# Interface edits in a nanobody modelled against muconolactone delta-isomerase

Target, muconolactone delta-isomerase from Actinomycetes: MEFLVTMTTHVPDGTPPDTVDDVRAREAAHSRELAEQGHLLRLWRPPLQPGEWRTLGLFAATDAEELERVLASMPLRIWRIDEVTPLSPHPNDPAGHSK

Starting binder, a 123-residue nanobody: EVQLVESGGGLVQPGGSLRLSCAASGFSSISSRYIGWVRRAPGKGEELVARIVPLGGSTYYADSVKGRFTISADISKNTAYLQMNSLRVEDTAVYYCARLMVISGDPDKVLIWGQGTLVTVSS

Co-folded model of the target and the binder:
Amino acid sequence: MEFLVTMTTHVPDGTPPDTVDDVRAREAAHSRELAEQGHLLRLWRPPLQPGEWRTLGLFAATDAEELERVLASMPLRIWRIDEVTPLSPHPNDPAGHSK
Amino acid sequence: EVQLVESGGGLVQPGGSLRLSCAASGFSSISSRYIGWVRRAPGKGEELVARIVPLGGSTYYADSVKGRFTISADISKNTAYLQMNSLRVEDTAVYYCARLMVISGDPDKVLIWGQGTLVTVSS
């Protein structure tokens, strides 16, 4: 089952820049692991205003509860608000692998 | 271990006020989390009463409580609050603090339930 996740990040004021850099580095490494596991399929940047930190992700998980565990495992989750849109297959999807 | 602990319930007359508190433990902060209250009345289903994400301050209220209830949060105390004014007999319920997952097009999913606090509105 696939989910479109809007991930909005708000770093608390006063957070040391090297702490932010460390979380970003761990996030990047963890995202590669999730991709290898088949949980993270795609990431995109939406249109953003100055100072905004938002990413759209396409995730695969068995259900919303597994998805929550996947999202909670990500280092950036400590500063991130996630909104989930469950997706169903569309018969006209050009990327479809079935009839 | 993540836990949500409610307090502030009790018996109050119609038109009265109560303030519920929800202290969160086991996370580093509630600032980027959806926190809210769900209530269960005798013989009725669950109703999401109010929700907040403290970072950014976005709120939601059920139509049944708009203008009477106010949700707020104090990030430094890791605590969320529900101020309930102009209480009615219909507000009688067990109120549960909840950590929520927001799902587009569907009711919010409760990830973590608190123990519940009873609010009784009776003349």

The site spans a target strand running from Arg80 to Pro86, the nearby target His10, and helical target residues including Glu65, Glu68 and Arg77. The binder's CDR3 loop pairs with the strand through backbone hydrogen bonds to target Val84 and also reaches the helical glutamates. CDR1 lies against target Arg77 to Glu83, and CDR2 against target His10 and Ile81.

Numbering is sequential along each chain and follows no antibody scheme. Residues belong to the binder unless marked as the target's. All structures and binding effects are model predictions, so experiments might show otherwise.

(1) The edits p.Tyr34Leu + p.Ile103Tyr are predicted to make the nanobody bind worse than the start. Originally, Tyr34 in CDR1 rests on target Ile81 and hydrogen-bonds to target Glu83, while Ile103 in CDR3 meets target Pro86. Leucine cannot form that hydrogen bond, but the variant has no reliable placement from which to judge either edit. The start remains the best design so far.

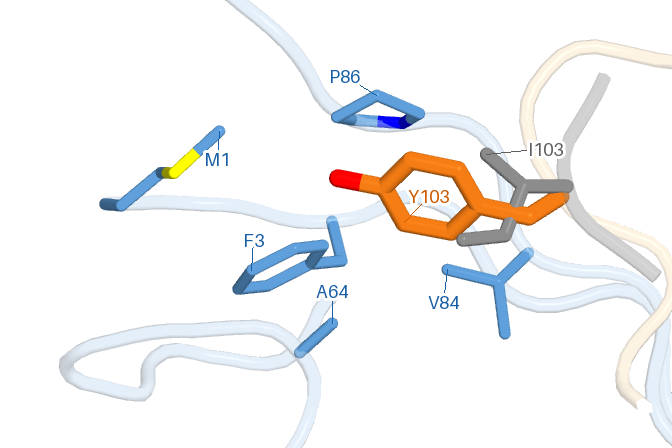
The p.Ile103Tyr edit near target Ala64, Val84 and Pro86, with the old side chain gray, the new one orange and target residues blue. Dashes in these pictures mark polar contacts in a single prediction; the discussion ignores those that don't recur across predictions.

(2) Within the binding region, p.Gly56Asp + p.Ile103Phe strongly favors predicted binding. Gly56 in CDR2 has no stable contact, whereas Asp56 lies against target His10 and Ile81. Phe103 keeps target Pro86 and adds target Val84, suggesting that the ring covers this nonpolar patch more fully. Tyr34 moves its hydrogen bond from target Glu83 to the backbone of target Asp82. The contributions cannot be separated, and both edits are carried forward.

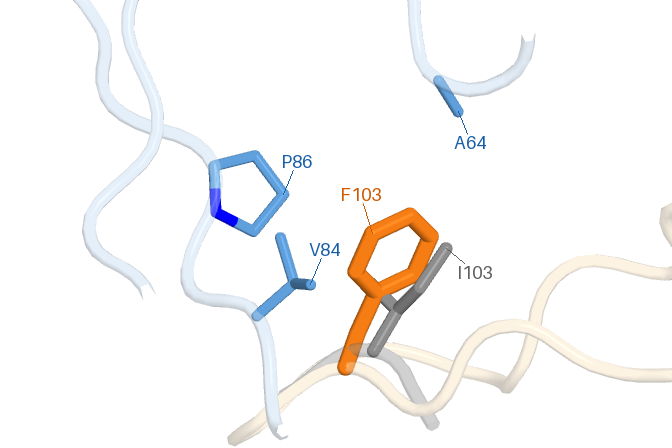
The p.Ile103Phe edit beside target Ala64, Val84 and Pro86.

(3) As far as predicted binding goes, p.Leu55Phe + p.Phe103Arg is highly detrimental. In the best design so far, Leu55 in CDR2 nestles among target His10, Trp79 and Ile81, and Phe103 covers target Val84 and Pro86. The variant cannot be positioned with confidence. A charge on that nonpolar patch and extra bulk at 55 are both plausible causes, and neither edit is kept.

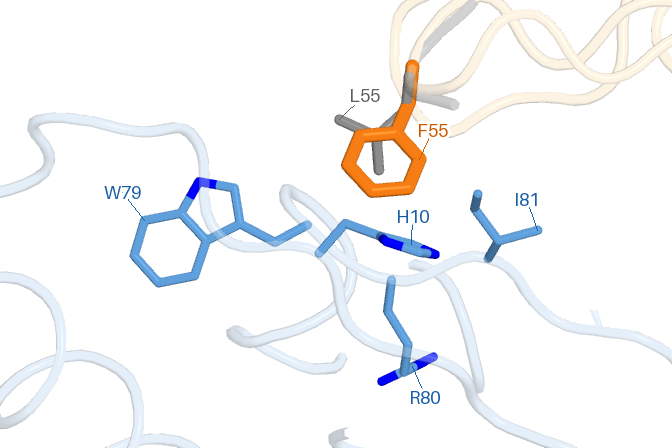
The p.Leu55Phe edit, overlaid on the earlier design's pose, with target His10, Trp79, Arg80 and Ile81.

(4) According to the structural model, p.Asp106Leu greatly increases binding. Asp106 in CDR3 only grazes target Pro86, while leucine settles against its ring, with no other contact changing. The gain belongs to this edit alone and may reflect removal of a negative charge beside a nonpolar surface as much as the new packing. Leu106 joins Asp56 and Phe103 in the best design so far.

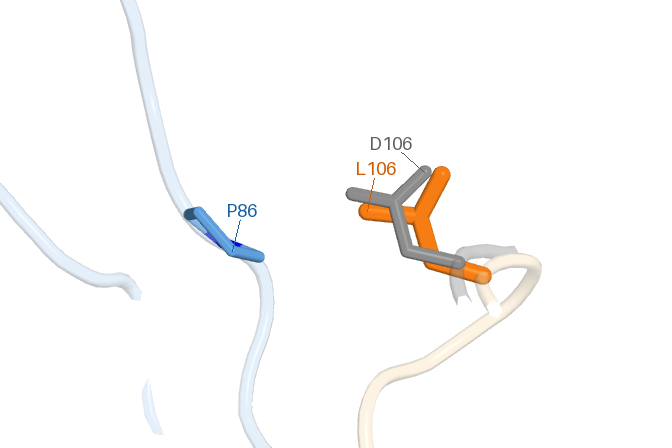
The p.Asp106Leu edit next to target Pro86.

(5) The edits p.Leu55Tyr + p.Leu111Ile are expected to make the nanobody bind far worse. Tyr55 gains a hydrogen bond to target His10 but gives up target Trp79 and Ile81, and Asp56 also leaves target Ile81. Ile111 in CDR3 still touches target Glu68, as leucine does. The new bond may be a poor exchange for the lost packing, although altered branching at 111 could also matter. Both edits are dropped.

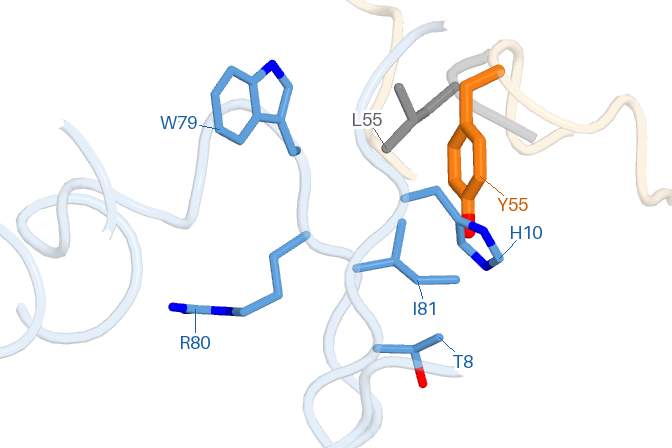
The p.Leu55Tyr edit among target His10, Trp79, Arg80 and Ile81.

(6) Within CDR3, p.Phe103Lys + p.Leu111Ile strongly disfavors modelled binding. The original residues contact target Val84 and Pro86 from position 103 and target Glu68 from position 111, but no dependable complex emerges for the variant. Lysine probably suits the nonpolar patch poorly, though its effect cannot be separated from that of Ile111. Neither edit is retained.

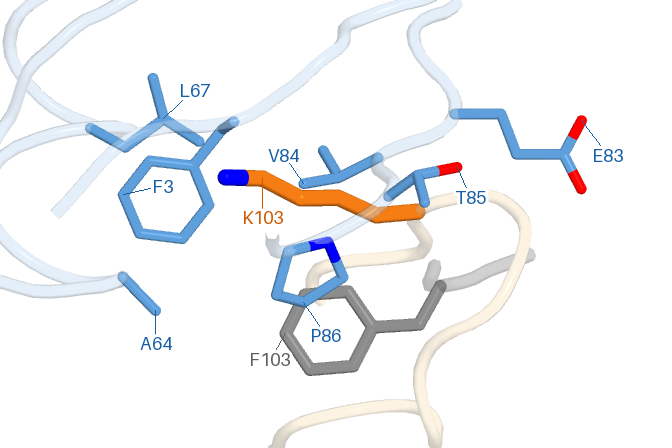
The p.Phe103Lys edit, superimposed on the earlier design's pose, near target Ala64, Val84 and Pro86.

(7) For computed binding, p.Met101Leu + p.Phe103Tyr is detrimental. Met101 in CDR3 spans target Ala64, Leu67, Glu68 and Val84, bridging helix and strand, whereas leucine reaches only target Ala64 and Val84. Tyr103 preserves the contacts of phenylalanine, and Tyr34 loses its bond to the target Asp82 backbone. The longer, flexible methionine may fit better, or the added hydroxyl may carry a cost. The best design so far stands.

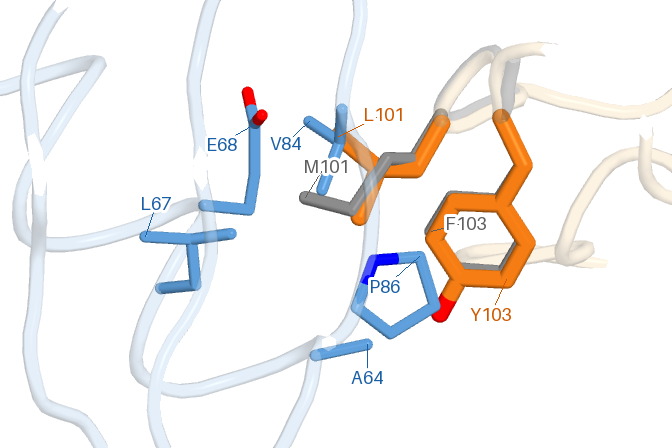
The p.Met101Leu + p.Phe103Tyr edits with target Ala64, Leu67, Glu68, Val84 and Pro86.

(8) In the structural model, p.Asp56Glu + p.Phe103Trp decreases binding. Glu56 keeps the contacts of aspartate and adds a hydrogen bond to target His10. Trp103 holds target Pro86 but loses target Val84, and Ser104 no longer rests on target Glu83. The larger ring may sit less well along the strand, although neither edit is isolated here. Both are discarded.

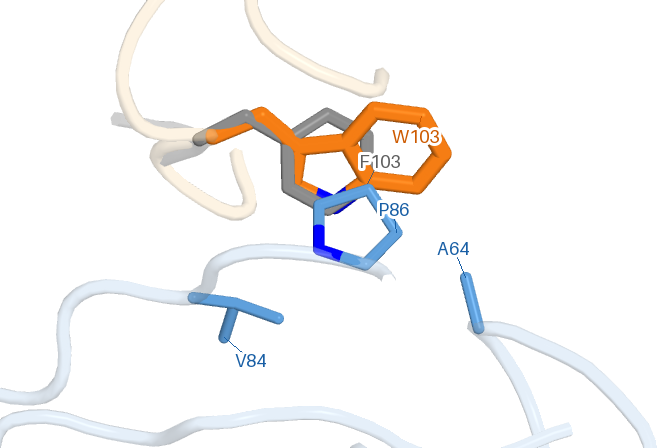
The p.Phe103Trp edit beside target Ala64, Val84 and Pro86.

(9) The edits p.Phe103Ile + p.Lys109Arg are predicted to make the nanobody bind worse. Ile103 still meets target Val84 and Pro86, and Arg109 in CDR3 keeps the contact with target Ala64 and the salt bridge to target Glu65. However, Met101 loses target Leu67 and Leu106 loses target Pro86. The cost may therefore lie in looser packing elsewhere in the loop, and the edits are not kept.

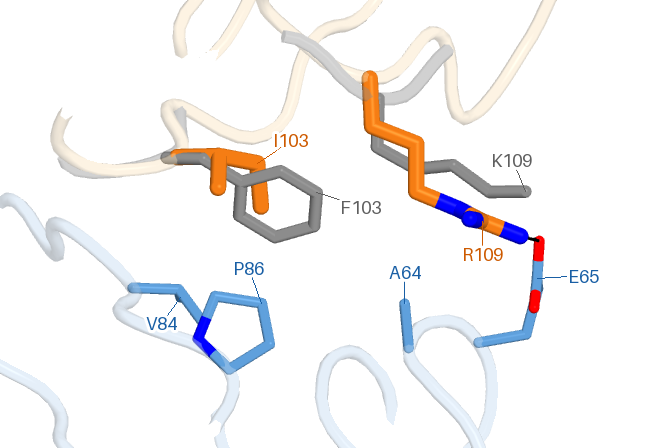
The p.Phe103Ile + p.Lys109Arg edits with target Ala64, Glu65, Val84 and Pro86.

(10) Near the end of CDR3, p.Leu111Gly strongly disfavors predicted binding. Leu111 leans on target Glu68, and with glycine the binder has no trustworthy position on the target. Removing the side chain eliminates that packing and frees the backbone, so leucine may both supply contact and support the loop. Leu111 stays.

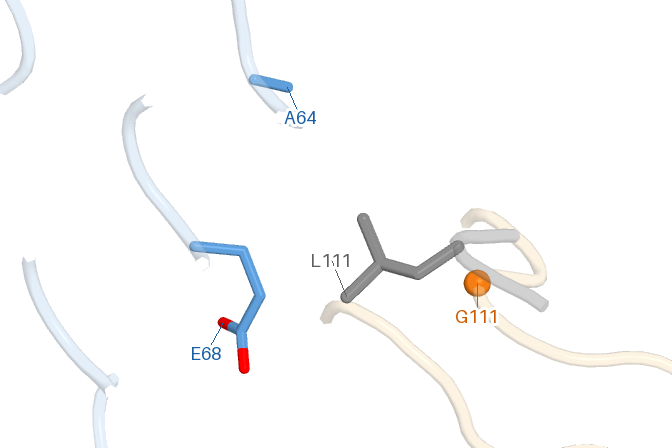
The p.Leu111Gly edit near target Ala64 and Glu68.

(11) As far as modelled binding goes, p.Ser104Pro is about neutral. Ser104 in CDR3 touches target Glu83 and forms a backbone hydrogen bond with target Val84. Proline, which has no amide hydrogen, keeps the contact but loses the bond, and Leu106 slips off target Pro86. The contacts do not explain why these losses are tolerated. The edit is not carried forward.

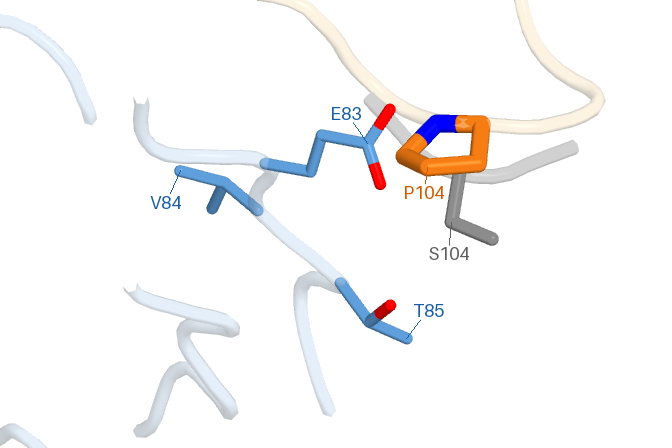
The p.Ser104Pro edit along target Glu83, Val84 and Thr85.

(12) According to the model, p.Leu55Phe decreases binding. Phenylalanine reaches target His10, Trp79 and Ile81, just as leucine does, but the neighboring Asp56 loses target Ile81. With the edit now isolated, the likely reading is that a rigid aromatic ring fits this spot less well than the smaller aliphatic chain. Leu55 is retained.

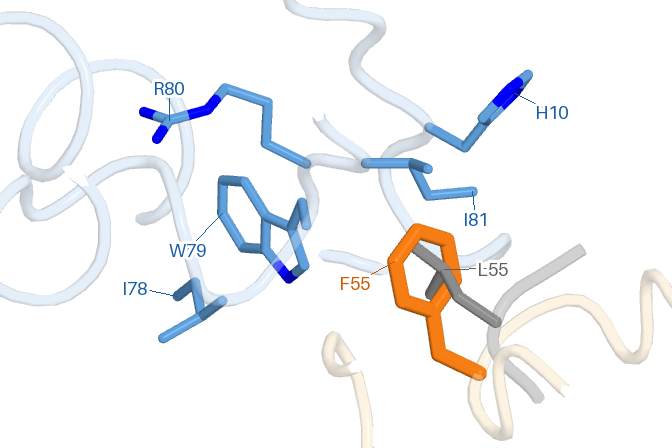
The p.Leu55Phe edit among target His10, Ile78, Trp79, Arg80 and Ile81.

(13) The edit p.Leu111Ser is expected to make the nanobody bind far worse. Serine gives up target Glu68 and finds no lasting partner. Met101 also loses target Leu67 and Val84, and Asp56 loses target Ile81, although Ser32 gains a hydrogen bond to the target Ile78 backbone. These wider changes suggest that leucine helps seat other interface residues. The edit is dropped.

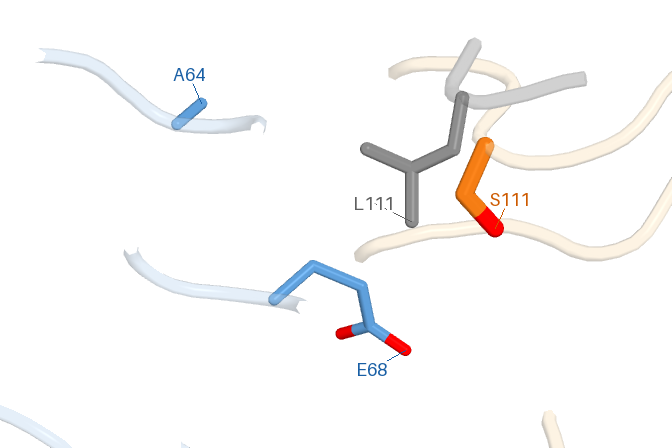
The p.Leu111Ser edit near target Ala64 and Glu68.

(14) Within the binding region, p.Asp56Asn + p.Leu106Arg has a roughly neutral influence on predicted binding. Asn56 keeps target Ile81 but not target His10, and Arg106 leaves target Pro86 without settling elsewhere. Unless the edits offset each other, this suggests that the gain in design 4 owes more to removing aspartate than to leucine packing. The best design so far is unchanged.

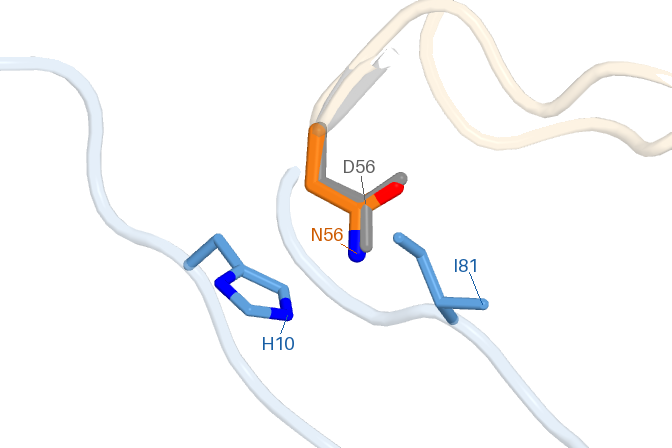
The p.Asp56Asn edit beside target His10 and Ile81.

(15) In terms of computed binding, p.Leu111Thr is highly detrimental. Threonine only brushes target Glu68, against which leucine packs. Arg99 in CDR3 loses its salt bridge to that glutamate, while also moving clear of the like-charged target Arg77. As with serine, a short polar side chain appears unable to fill the space that leucine occupies. Leu111 again stays.

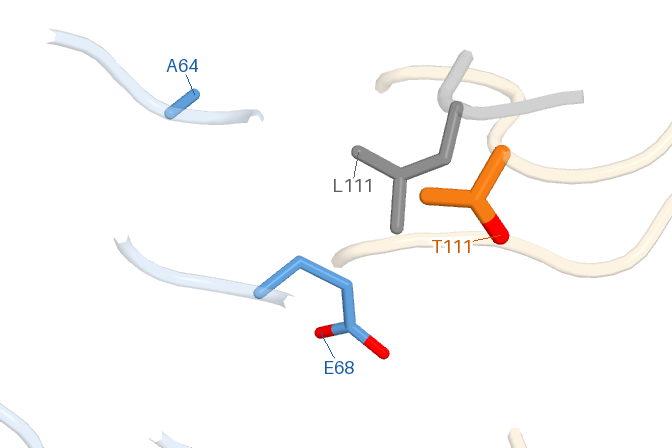
The p.Leu111Thr edit near target Ala64 and Glu68.

(16) The model indicates that p.Arg33Tyr + p.Leu106Glu decreases binding. Tyr33 in CDR1 still lies against target Arg77 and removes a close approach of positive charges, which might be expected to help. Glu106 makes only glancing contact with target Pro86, much like the original aspartate. Restoring an acid there is a plausible cause, but the loss of Arg33 may contribute. Neither edit is kept.

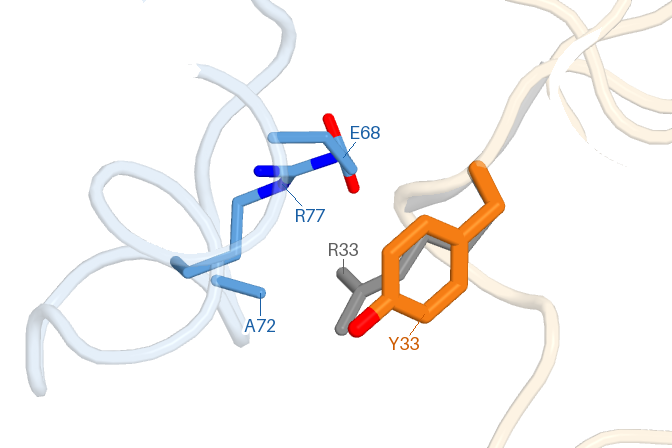
The p.Arg33Tyr edit with target Glu68, Ala72 and Arg77.

(17) The edits p.Asp56Ser + p.Ser104Ile are predicted to make the nanobody bind better. Ser56 only skims target His10 and Ile81, where aspartate packs. Ile104 preserves the contact with target Glu83 and the backbone bond to target Val84. Tyr34 trades its bond to the target Asp82 backbone for packing and a hydrogen bond with target Glu83. Isoleucine's preference for strand geometry may help, as may removing an acid at 56. Both edits are carried forward.

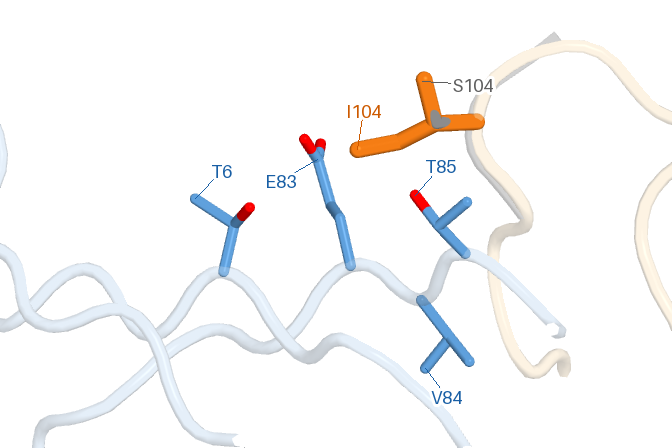
The p.Ser104Ile edit with target Thr6, Glu83, Val84 and Thr85.

(18) Within the binding loops, p.Val53Leu + p.Lys109Ser strongly disfavors modelled binding. In the best design so far, Val53 in CDR2 sits on target Ile81, while Lys109 touches target Ala64 and pairs with target Glu65. The variant yields no reliable bound arrangement. Serine cannot form the salt bridge and leucine may crowd target Ile81, so either could be responsible. Both edits are discarded.

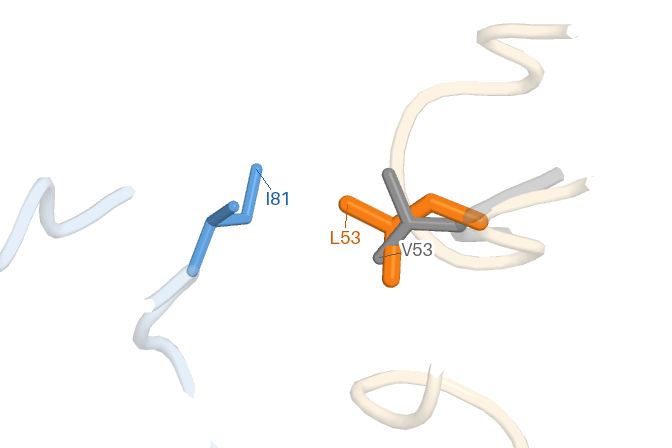
The p.Val53Leu edit next to target Ile81.

Design 17 is the best overall, with far better predicted binding than the start, from which it differs by p.Gly56Ser + p.Ile103Phe + p.Ser104Ile + p.Asp106Leu.

Its sequence is: EVQLVESGGGLVQPGGSLRLSCAASGFSSISSRYIGWVRRAPGKGEELVARIVPLSGSTYYADSVKGRFTISADISKNTAYLQMNSLRVEDTAVYYCARLMVFIGLPDKVLIWGQGTLVTVSS

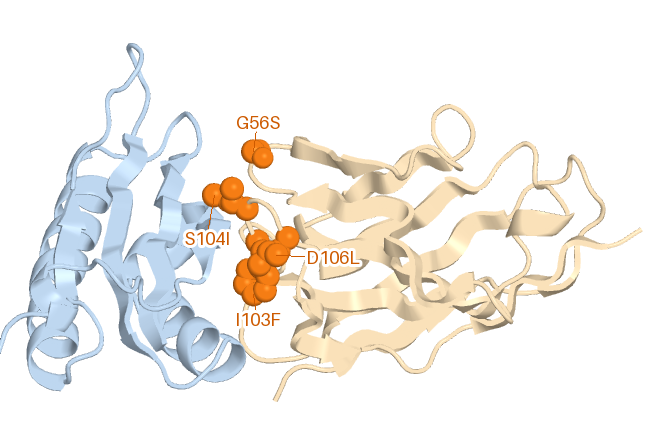
The whole final complex, with the target pale blue, the binder pale orange and side chains that differ from the start as orange spheres.

Against this target, the predictions favor a CDR3 that pairs with the backbone of target Val84 through positions 102 and 104 and surrounds that pairing with nonpolar side chains. The preferred combination has flexible Met101 between helix and strand, Phe103 over target Val84 and Pro86, Ile104 beside target Glu83, and a non-acidic residue such as leucine at 106. On the helical side, they favor Leu111 against target Glu68 and Lys109 paired with target Glu65. Around target Ile81, they favor Tyr34 with the compact aliphatic Val53 and Leu55, while close packing from position 56 appears dispensable.

Single edits argue most directly against glycine or small polar residues at 111, phenylalanine at 55 and aspartate at 106. Paired edits argue, less certainly, against a positive charge or a larger ring at 103, tyrosine at 55 and loss of the charge at 109. Overall, the predictions favor preserving close nonpolar fit over adding a hydrogen bond to target His10.